The starting design was a 64-residue minibinder directed at a GDSL family lipase from Clostridium.

Target sequence: MDIVFLGDSLTFGYGVHKEDSWVNRICANCNLSYLNKGVNGDTTVGMLSRVWKDVINIKPRFCFILAGTNDFLMDRPYKTILENIVLLHKECEDNNIKTTILIPPFIDKNKSINLWSSYPDYTQINKSIINLKNELLNIFDKIKIIDLYSITEKAYFSGEDIYIDGIHLNEKGHMIIAEYIINKLKQKS

Starting binder sequence: MSEEDRKAVEAAAEKAVKSVLKAVEAGESPATVLGTARDGLLYLKWLLNKIEFKEKEKEEEEEQ

Co-folded model of the target and the binder:
Amino acid sequence: MDIVFLGDSLTFGYGVHKEDSWVNRICANCNLSYLNKGVNGDTTVGMLSRVWKDVINIKPRFCFILAGTNDFLMDRPYKTILENIVLLHKECEDNNIKTTILIPPFIDKNKSINLWSSYPDYTQINKSIINLKNELLNIFDKIKIIDLYSITEKAYFSGEDIYIDGIHLNEKGHMIIAEYIINKLKQKS
Amino acid sequence: MSEEDRKAVEAAAEKAVKSVLKAVEAGESPATVLGTARDGLLYLKWLLNKIEFKEKEKEEEEEQ
């Protein structure tokens, strides 16, 4: 097994066909065998609770972790979110799995209020994702981090329609993410 | 289960209970209190799964 993708609905590919998901696009382009372990609605602690079954026992060469969006939406303490992501990475690396952390995408506040929920403070959540990125970059080498926040924010402010509901990506959003990651992987090889 | 593992599980259990009690004392919603309890159990599940996989690996080595 080349790679396992650990994550939530953003990794699962909620709202798009399997073929169109960023996970499938990357693996088809790079000729990688893979398992998609995205679980809709999952949090960082939920991912910790299954990391042995879903990743470590599979013994992939690589693991991508995209986590934190649901924690922020549920207003979990920021410090706990950061700690859980660090623990996820350490648990995989300690078991000889080369692991990359993906920073969650930018959230479209207006679309999210109208189509998802009016309760979360989406402005604060986006600030917290930026904080998470900066703290993870203080802990890990840049090569171990892929910044989906910046590329989705740039696409959004350029006028691209990349969201189903402000949180979940449509087919175009998946394509943009996949192209970015493919280019990153080709630069490393 | 090693002494180190038992202490880690006990510490996590204590933290989970303390977090739930804090949420109740703060007047948090029932949904928030329930979510806090669930998070504590999920963290314990991680520790216990890790211990179980380590013990299985050790048993397999001893059978050789």

The binder's second helix lay against a largely helical patch of the target. At one end, binder Asp39 formed a salt bridge with target Arg76, a loop residue also close to the like-charged binder Arg38. In the middle, binder Leu42, Tyr43, Lys45 and Trp46 covered target Val45, Leu48, Ser49 and Leu87, and binder Asn49 hydrogen-bonded to the backbone of Ser49. Binder Trp46 and Lys50 engaged target Glu91, while Lys50 and Phe53 rested against target Trp52. The structures and effects described here are all model-based predictions, untested by experiment.

The K50N substitution was predicted to hurt binding severely. Binder Lys50 had lain against target Trp52 and formed a salt bridge with Glu91. Asparagine is shorter and uncharged, so it probably could not sustain either interaction, although the variant could not be placed reliably on the target.

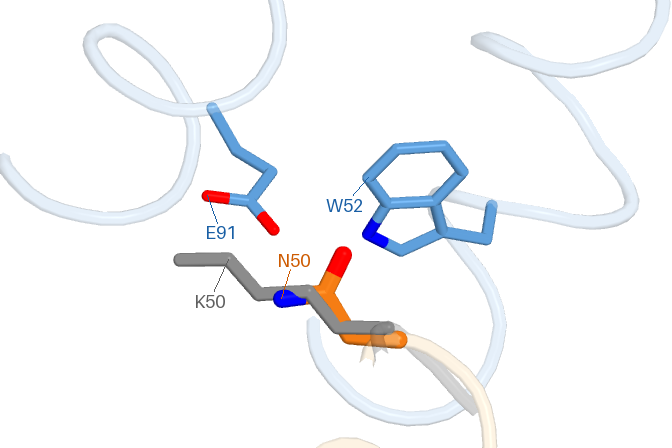
K50N laid onto the earlier design's pose, with the old side chain in gray, the new one in orange and target Trp52 and Glu91 in blue. Each close-up shows one of several predicted models, with close polar atoms joined by dashes; a bond that most other predictions lack is treated as absent in the text.

Swapping in F53W left predicted binding about the same, and phenylalanine was retained. Like binder Phe53, the tryptophan rested against target Trp52 and Asn57. The position appeared to have room for a larger aromatic ring but to draw no benefit from it.

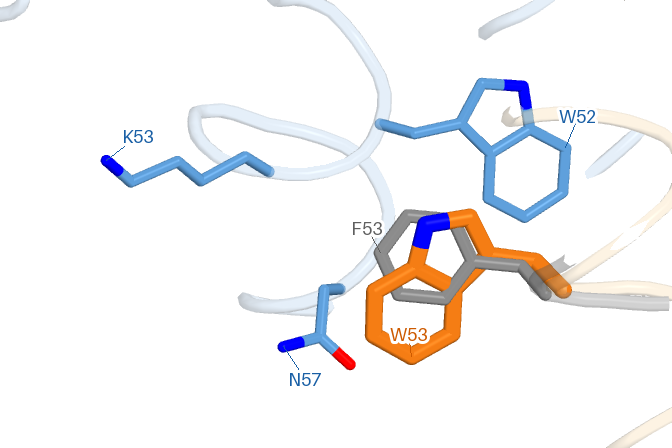
F53W with target Trp52, Lys53 and Asn57.

The sequence containing K50Y was computed to bind far more loosely than the working design. No dependable binding geometry emerged. Tyrosine can pack against aromatic groups such as target Trp52, but it lacks the positive charge that binder Lys50 offered to target Glu91, and added bulk seemed to be no compensation.

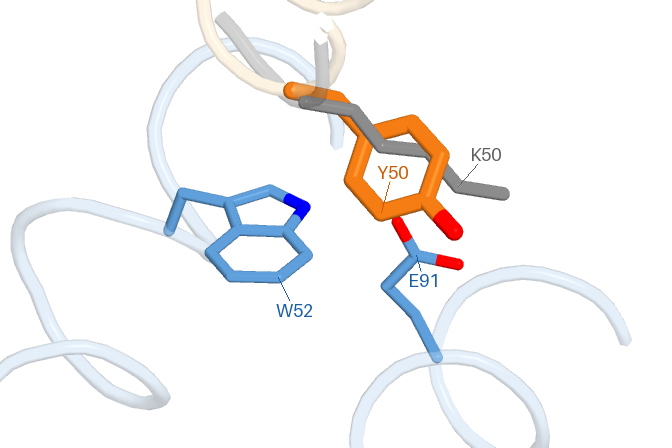
K50Y laid onto the earlier design's pose, with target Trp52 and Glu91.

The binder carrying K50V underperformed the working design by a wide margin in predicted binding, and its placement was uncertain. Valine is short, nonpolar and branched at the beta carbon, a shape that suits helices poorly. It presumably offered less surface to target Trp52 and could not replace the salt bridge to Glu91.

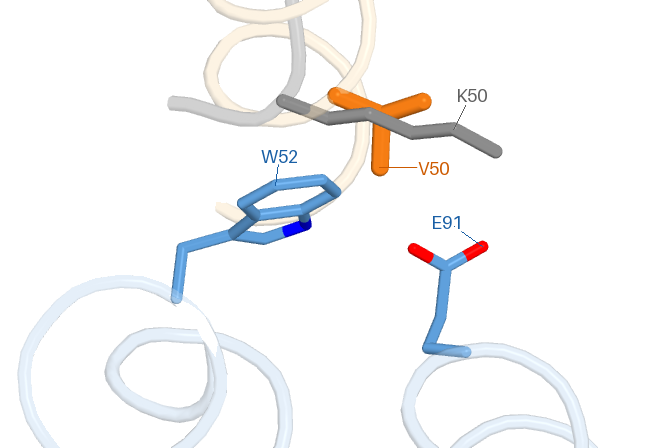
K50V with target Trp52 and Glu91.

The F53E variant was expected to bind less tightly than the working design. Binder Phe53 had covered target Trp52 and Asn57, whereas the glutamate's contacts could not be established. A charged carboxylate was probably a poor replacement for a ring lying against the largely nonpolar tryptophan.

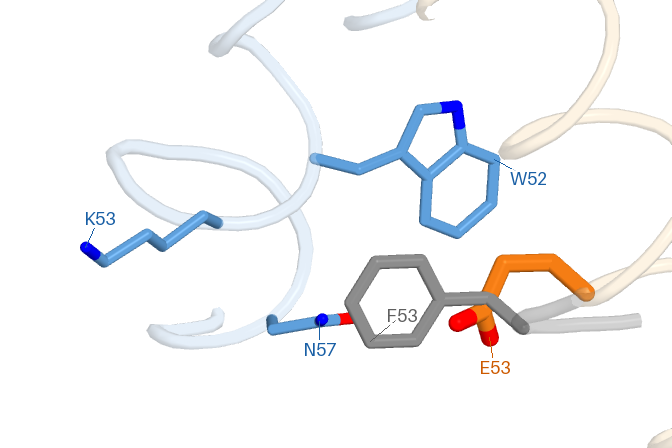
F53E with target Trp52, Lys53 and Asn57.

Compared with the working design, the binder carrying W46R showed a predicted loss of affinity. Binder Trp46 had contacted target Leu48 and Leu87 while hydrogen-bonding to Glu91; the variant had no well-defined bound arrangement. Arginine could in principle pair with the glutamate, so the loss suggested that a ring against the leucines mattered more than an added charge.

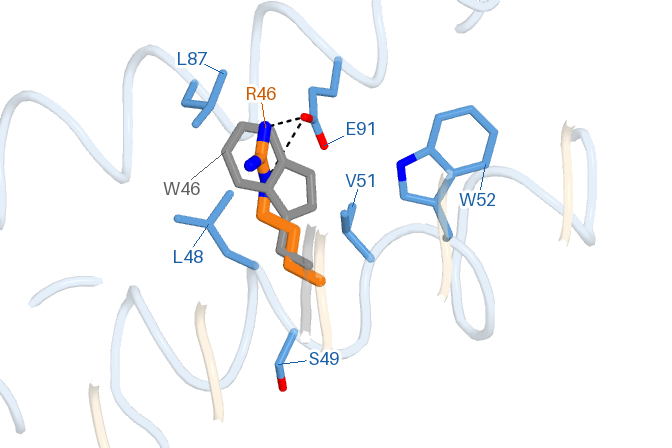
W46R with target Leu48, Ser49, Val51, Trp52, Leu87 and Glu91.

The K54L substitution was predicted to help binding and was carried into the working design. Binder Lys54 had made no consistent contact with the target, whereas Leu54 settled against target Trp52. Leucine suits a helix, and it probably extended the nonpolar cover that binder Lys50 and Phe53 already gave this tryptophan.

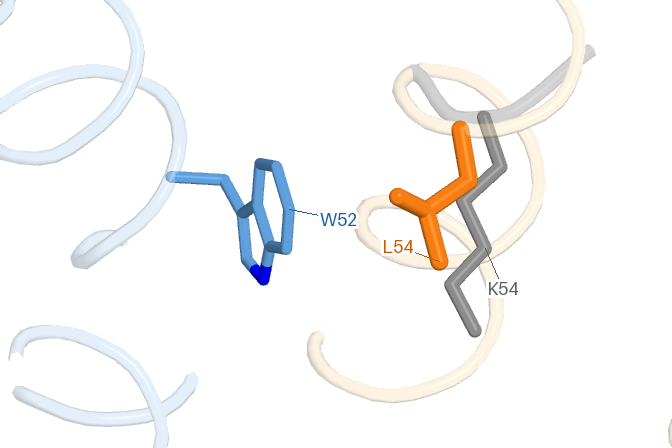
K54L with target Trp52.

Introducing F53I into the working design, which now carried Leu54, gave a weaker predicted binder. Ile53 kept the contact with target Trp52 but lost the one that phenylalanine had made with Asn57. Since tryptophan had been tolerated here and glutamate had not, the position appeared to need the reach and flat face of an aromatic ring, beyond hydrophobicity alone.

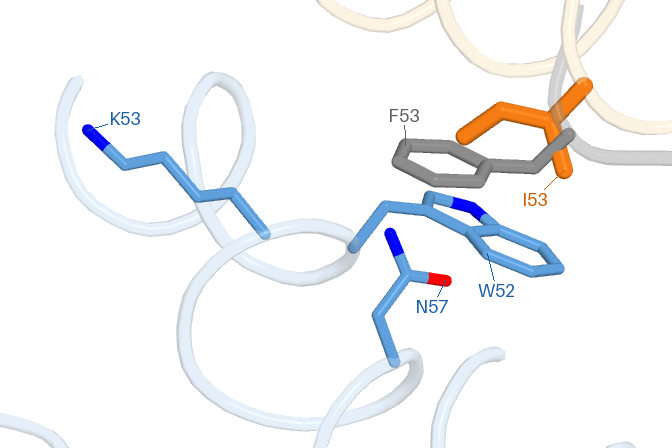
F53I with target Trp52, Lys53 and Asn57.

The sequence containing D39Y bound much more loosely than the working design in the predictions. Binder Asp39 had touched target Val45 and paired with Arg76. The variant's position on the target was unresolved, but tyrosine removed the negative charge, which may also have eased repulsion between binder Arg38 and target Arg76.

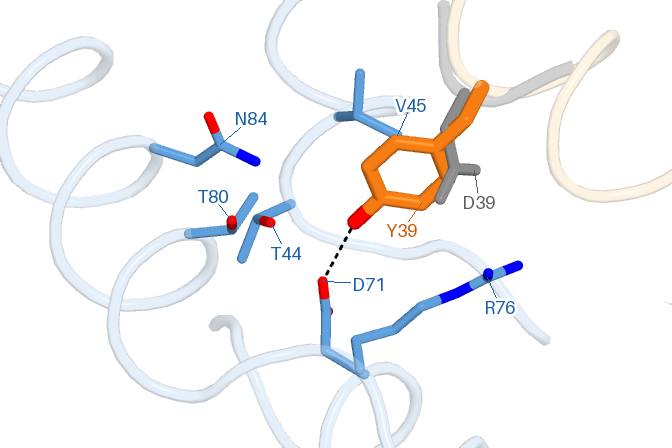
D39Y with target Thr44, Val45, Asp71, Arg76, Thr80 and Asn84.

The binder carrying D39I fell far short of the working design in modelled binding, and no trustworthy complex was obtained. Isoleucine might have suited target Val45, but it could not form the salt bridge with Arg76. Similar losses with an aromatic and an aliphatic side chain pointed to the missing charge as the common cause.

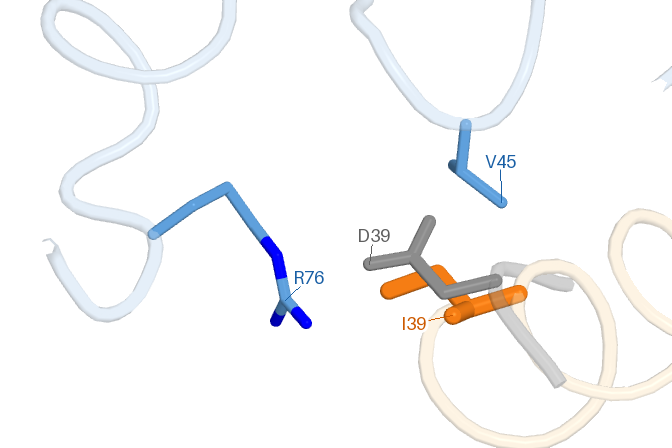
D39I with target Val45 and Arg76.

The L42R variant was expected to bind far less tightly than the working design. Binder Leu42 had sat against target Val45 and Ser49, and with arginine the binding mode became uncertain. A long, charged side chain was probably hard to accommodate so close to the target helix, where partial burial would strip it of water.

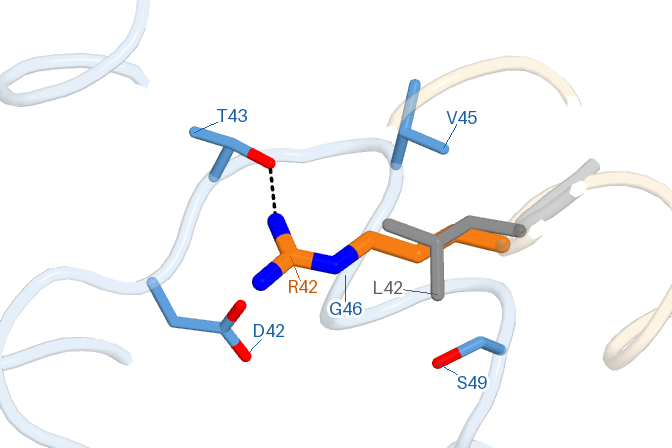
L42R with target Asp42, Thr43, Val45, Gly46 and Ser49.

Relative to the working design, the binder carrying L42I showed a large loss of computed affinity. Its contacts could not be assigned reliably. Isoleucine matches leucine in size and is similarly hydrophobic, but it branches nearer the backbone, which suggested that the fit against target Val45 and Ser49 depended on side-chain shape.

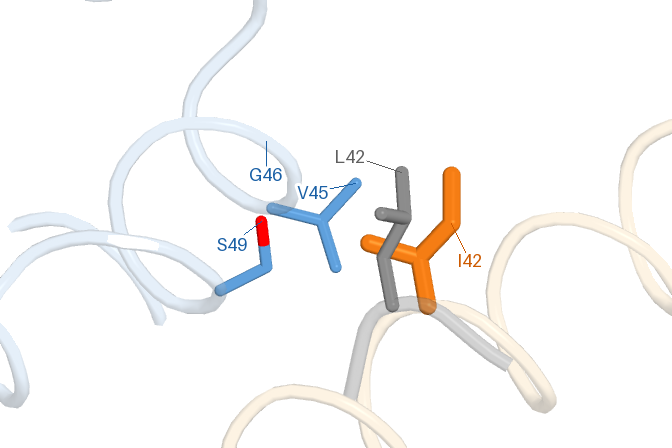
L42I with target Val45, Gly46 and Ser49.

The L42V substitution was predicted to impair binding greatly, again without a dependable placement. Valine shares the branching of isoleucine and is shorter, so it may not have reached across target Val45 and Ser49. Together, the substitutions at binder position 42 implied a need for both the nonpolar character and the geometry of leucine.

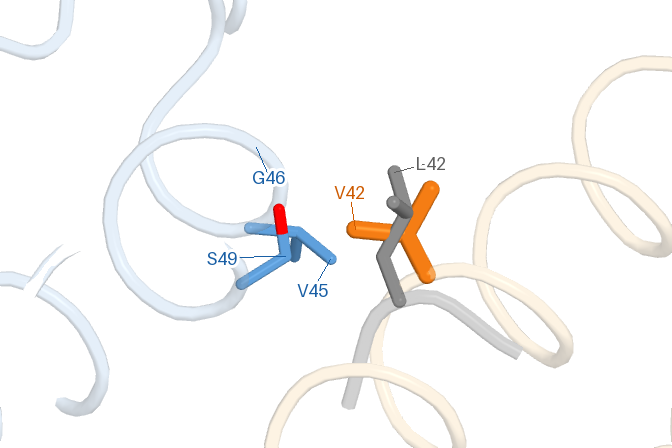
L42V with target Val45, Gly46 and Ser49.

Swapping in K50I left a far weaker predicted binder than the working design, with no clear orientation on the target. Isoleucine offered nonpolar surface for target Trp52 but no charge for Glu91. Asparagine, tyrosine and valine had lacked that charge too, making the salt bridge of binder Lys50 the likeliest shared explanation.

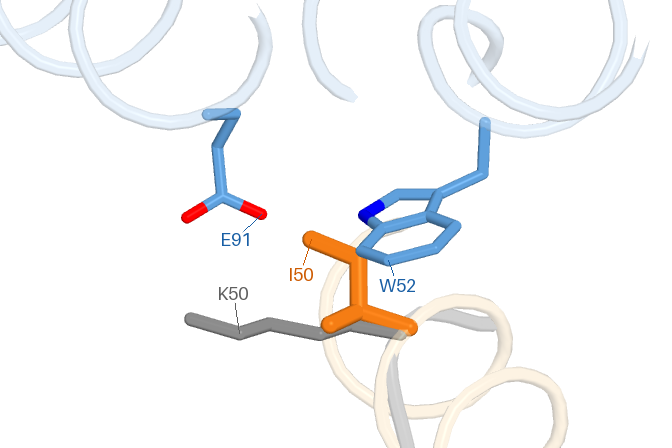
K50I laid onto the earlier design's pose, with target Trp52 and Glu91.

The sequence containing L54M was modelled as binding more loosely than the working design, so leucine stayed. Binder Leu54 had packed against target Trp52, whereas methionine only grazed it. As with the original lysine, a flexible, unbranched chain seemed less able to hold this contact than the more compact leucine.

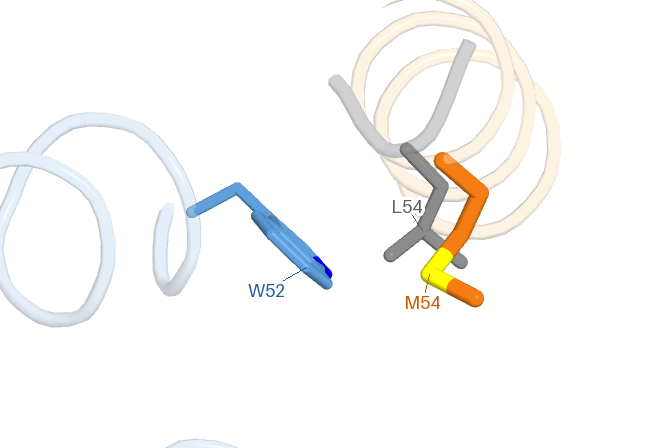
L54M with target Trp52.

The binder carrying S19E outperformed the working design in predicted binding and replaced it. Position 19 lay in the binder's first helix, where neither serine nor glutamate made a persistent target contact. Elsewhere, binder Tyr43 gained packing and a hydrogen bond with target Asn84, and binder Phe53 gained contact with target Lys53. The effect may have been indirect, but the contacts did not show how it arose.

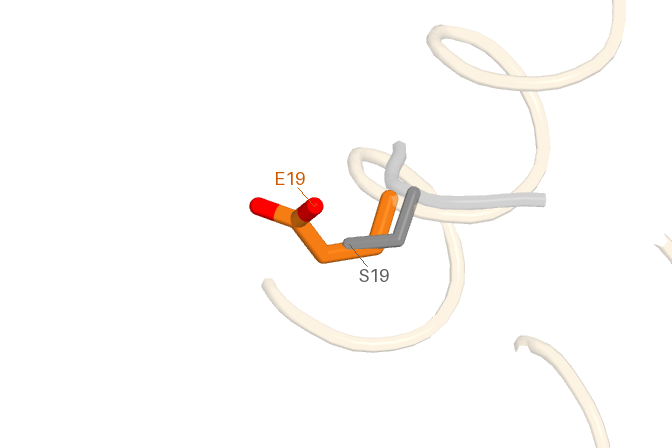
S19E, with no target residue close enough to be drawn.

The W46Y variant was expected to bind more tightly than the working design, S19E+K54L, and the substitution was kept. Binder Tyr46 preserved the tryptophan's contacts with target Leu48, Leu87 and Glu91, including the hydrogen bond to Glu91, and also reached Trp52. Binder Tyr43 meanwhile lost its interactions with target Asn84. The smaller ring may have fitted better among these target side chains while still supplying a hydrogen-bond donor.

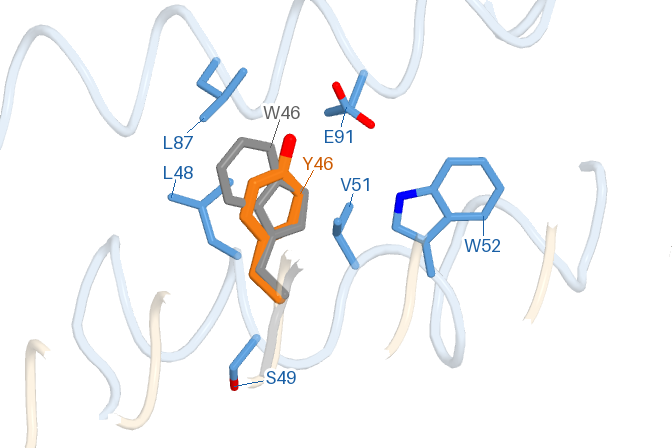
W46Y with target Leu48, Ser49, Val51, Trp52, Leu87 and Glu91.

The best design overall was S19E+W46Y+K54L. It was predicted to bind far better than the starting design, and its interface was modelled with confidence.

Final binder sequence: MSEEDRKAVEAAAEKAVKEVLKAVEAGESPATVLGTARDGLLYLKYLLNKIEFLEKEKEEEEEQ

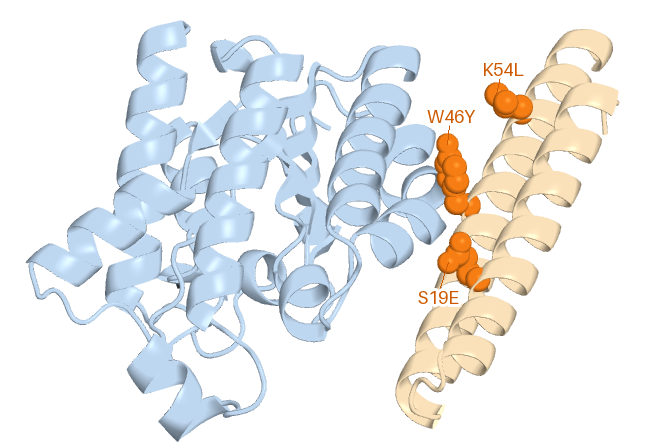
The final complex, with the target in pale blue, the binder in pale orange and the side chains of S19E+W46Y+K54L as orange spheres.

Against this target, the predictions favored a helix with closely fitted nonpolar and aromatic side chains, supported by salt bridges from binder Asp39 to target Arg76 and from binder Lys50 to target Glu91. Between these, they favored leucine at binder position 42, against target Val45 and Ser49, and an aromatic hydrogen-bond donor at position 46, with tyrosine ahead of tryptophan. Target Trp52 was best served when binder Tyr46 and Lys50 were joined by phenylalanine or tryptophan at position 53 and leucine at position 54. Glutamate was preferred to serine at binder position 19, for unclear reasons. Binder Tyr43, Lys45 and Asn49 also contacted the target but were not varied, so their requirements remained unknown.

The predictions weighed most heavily against uncharged replacements at binder positions 39 and 50, and against arginine or beta-branched residues at position 42. They also disfavored, less strongly, removing the aromatic ring at position 46 or 53 and placing a flexible lysine or methionine at position 54.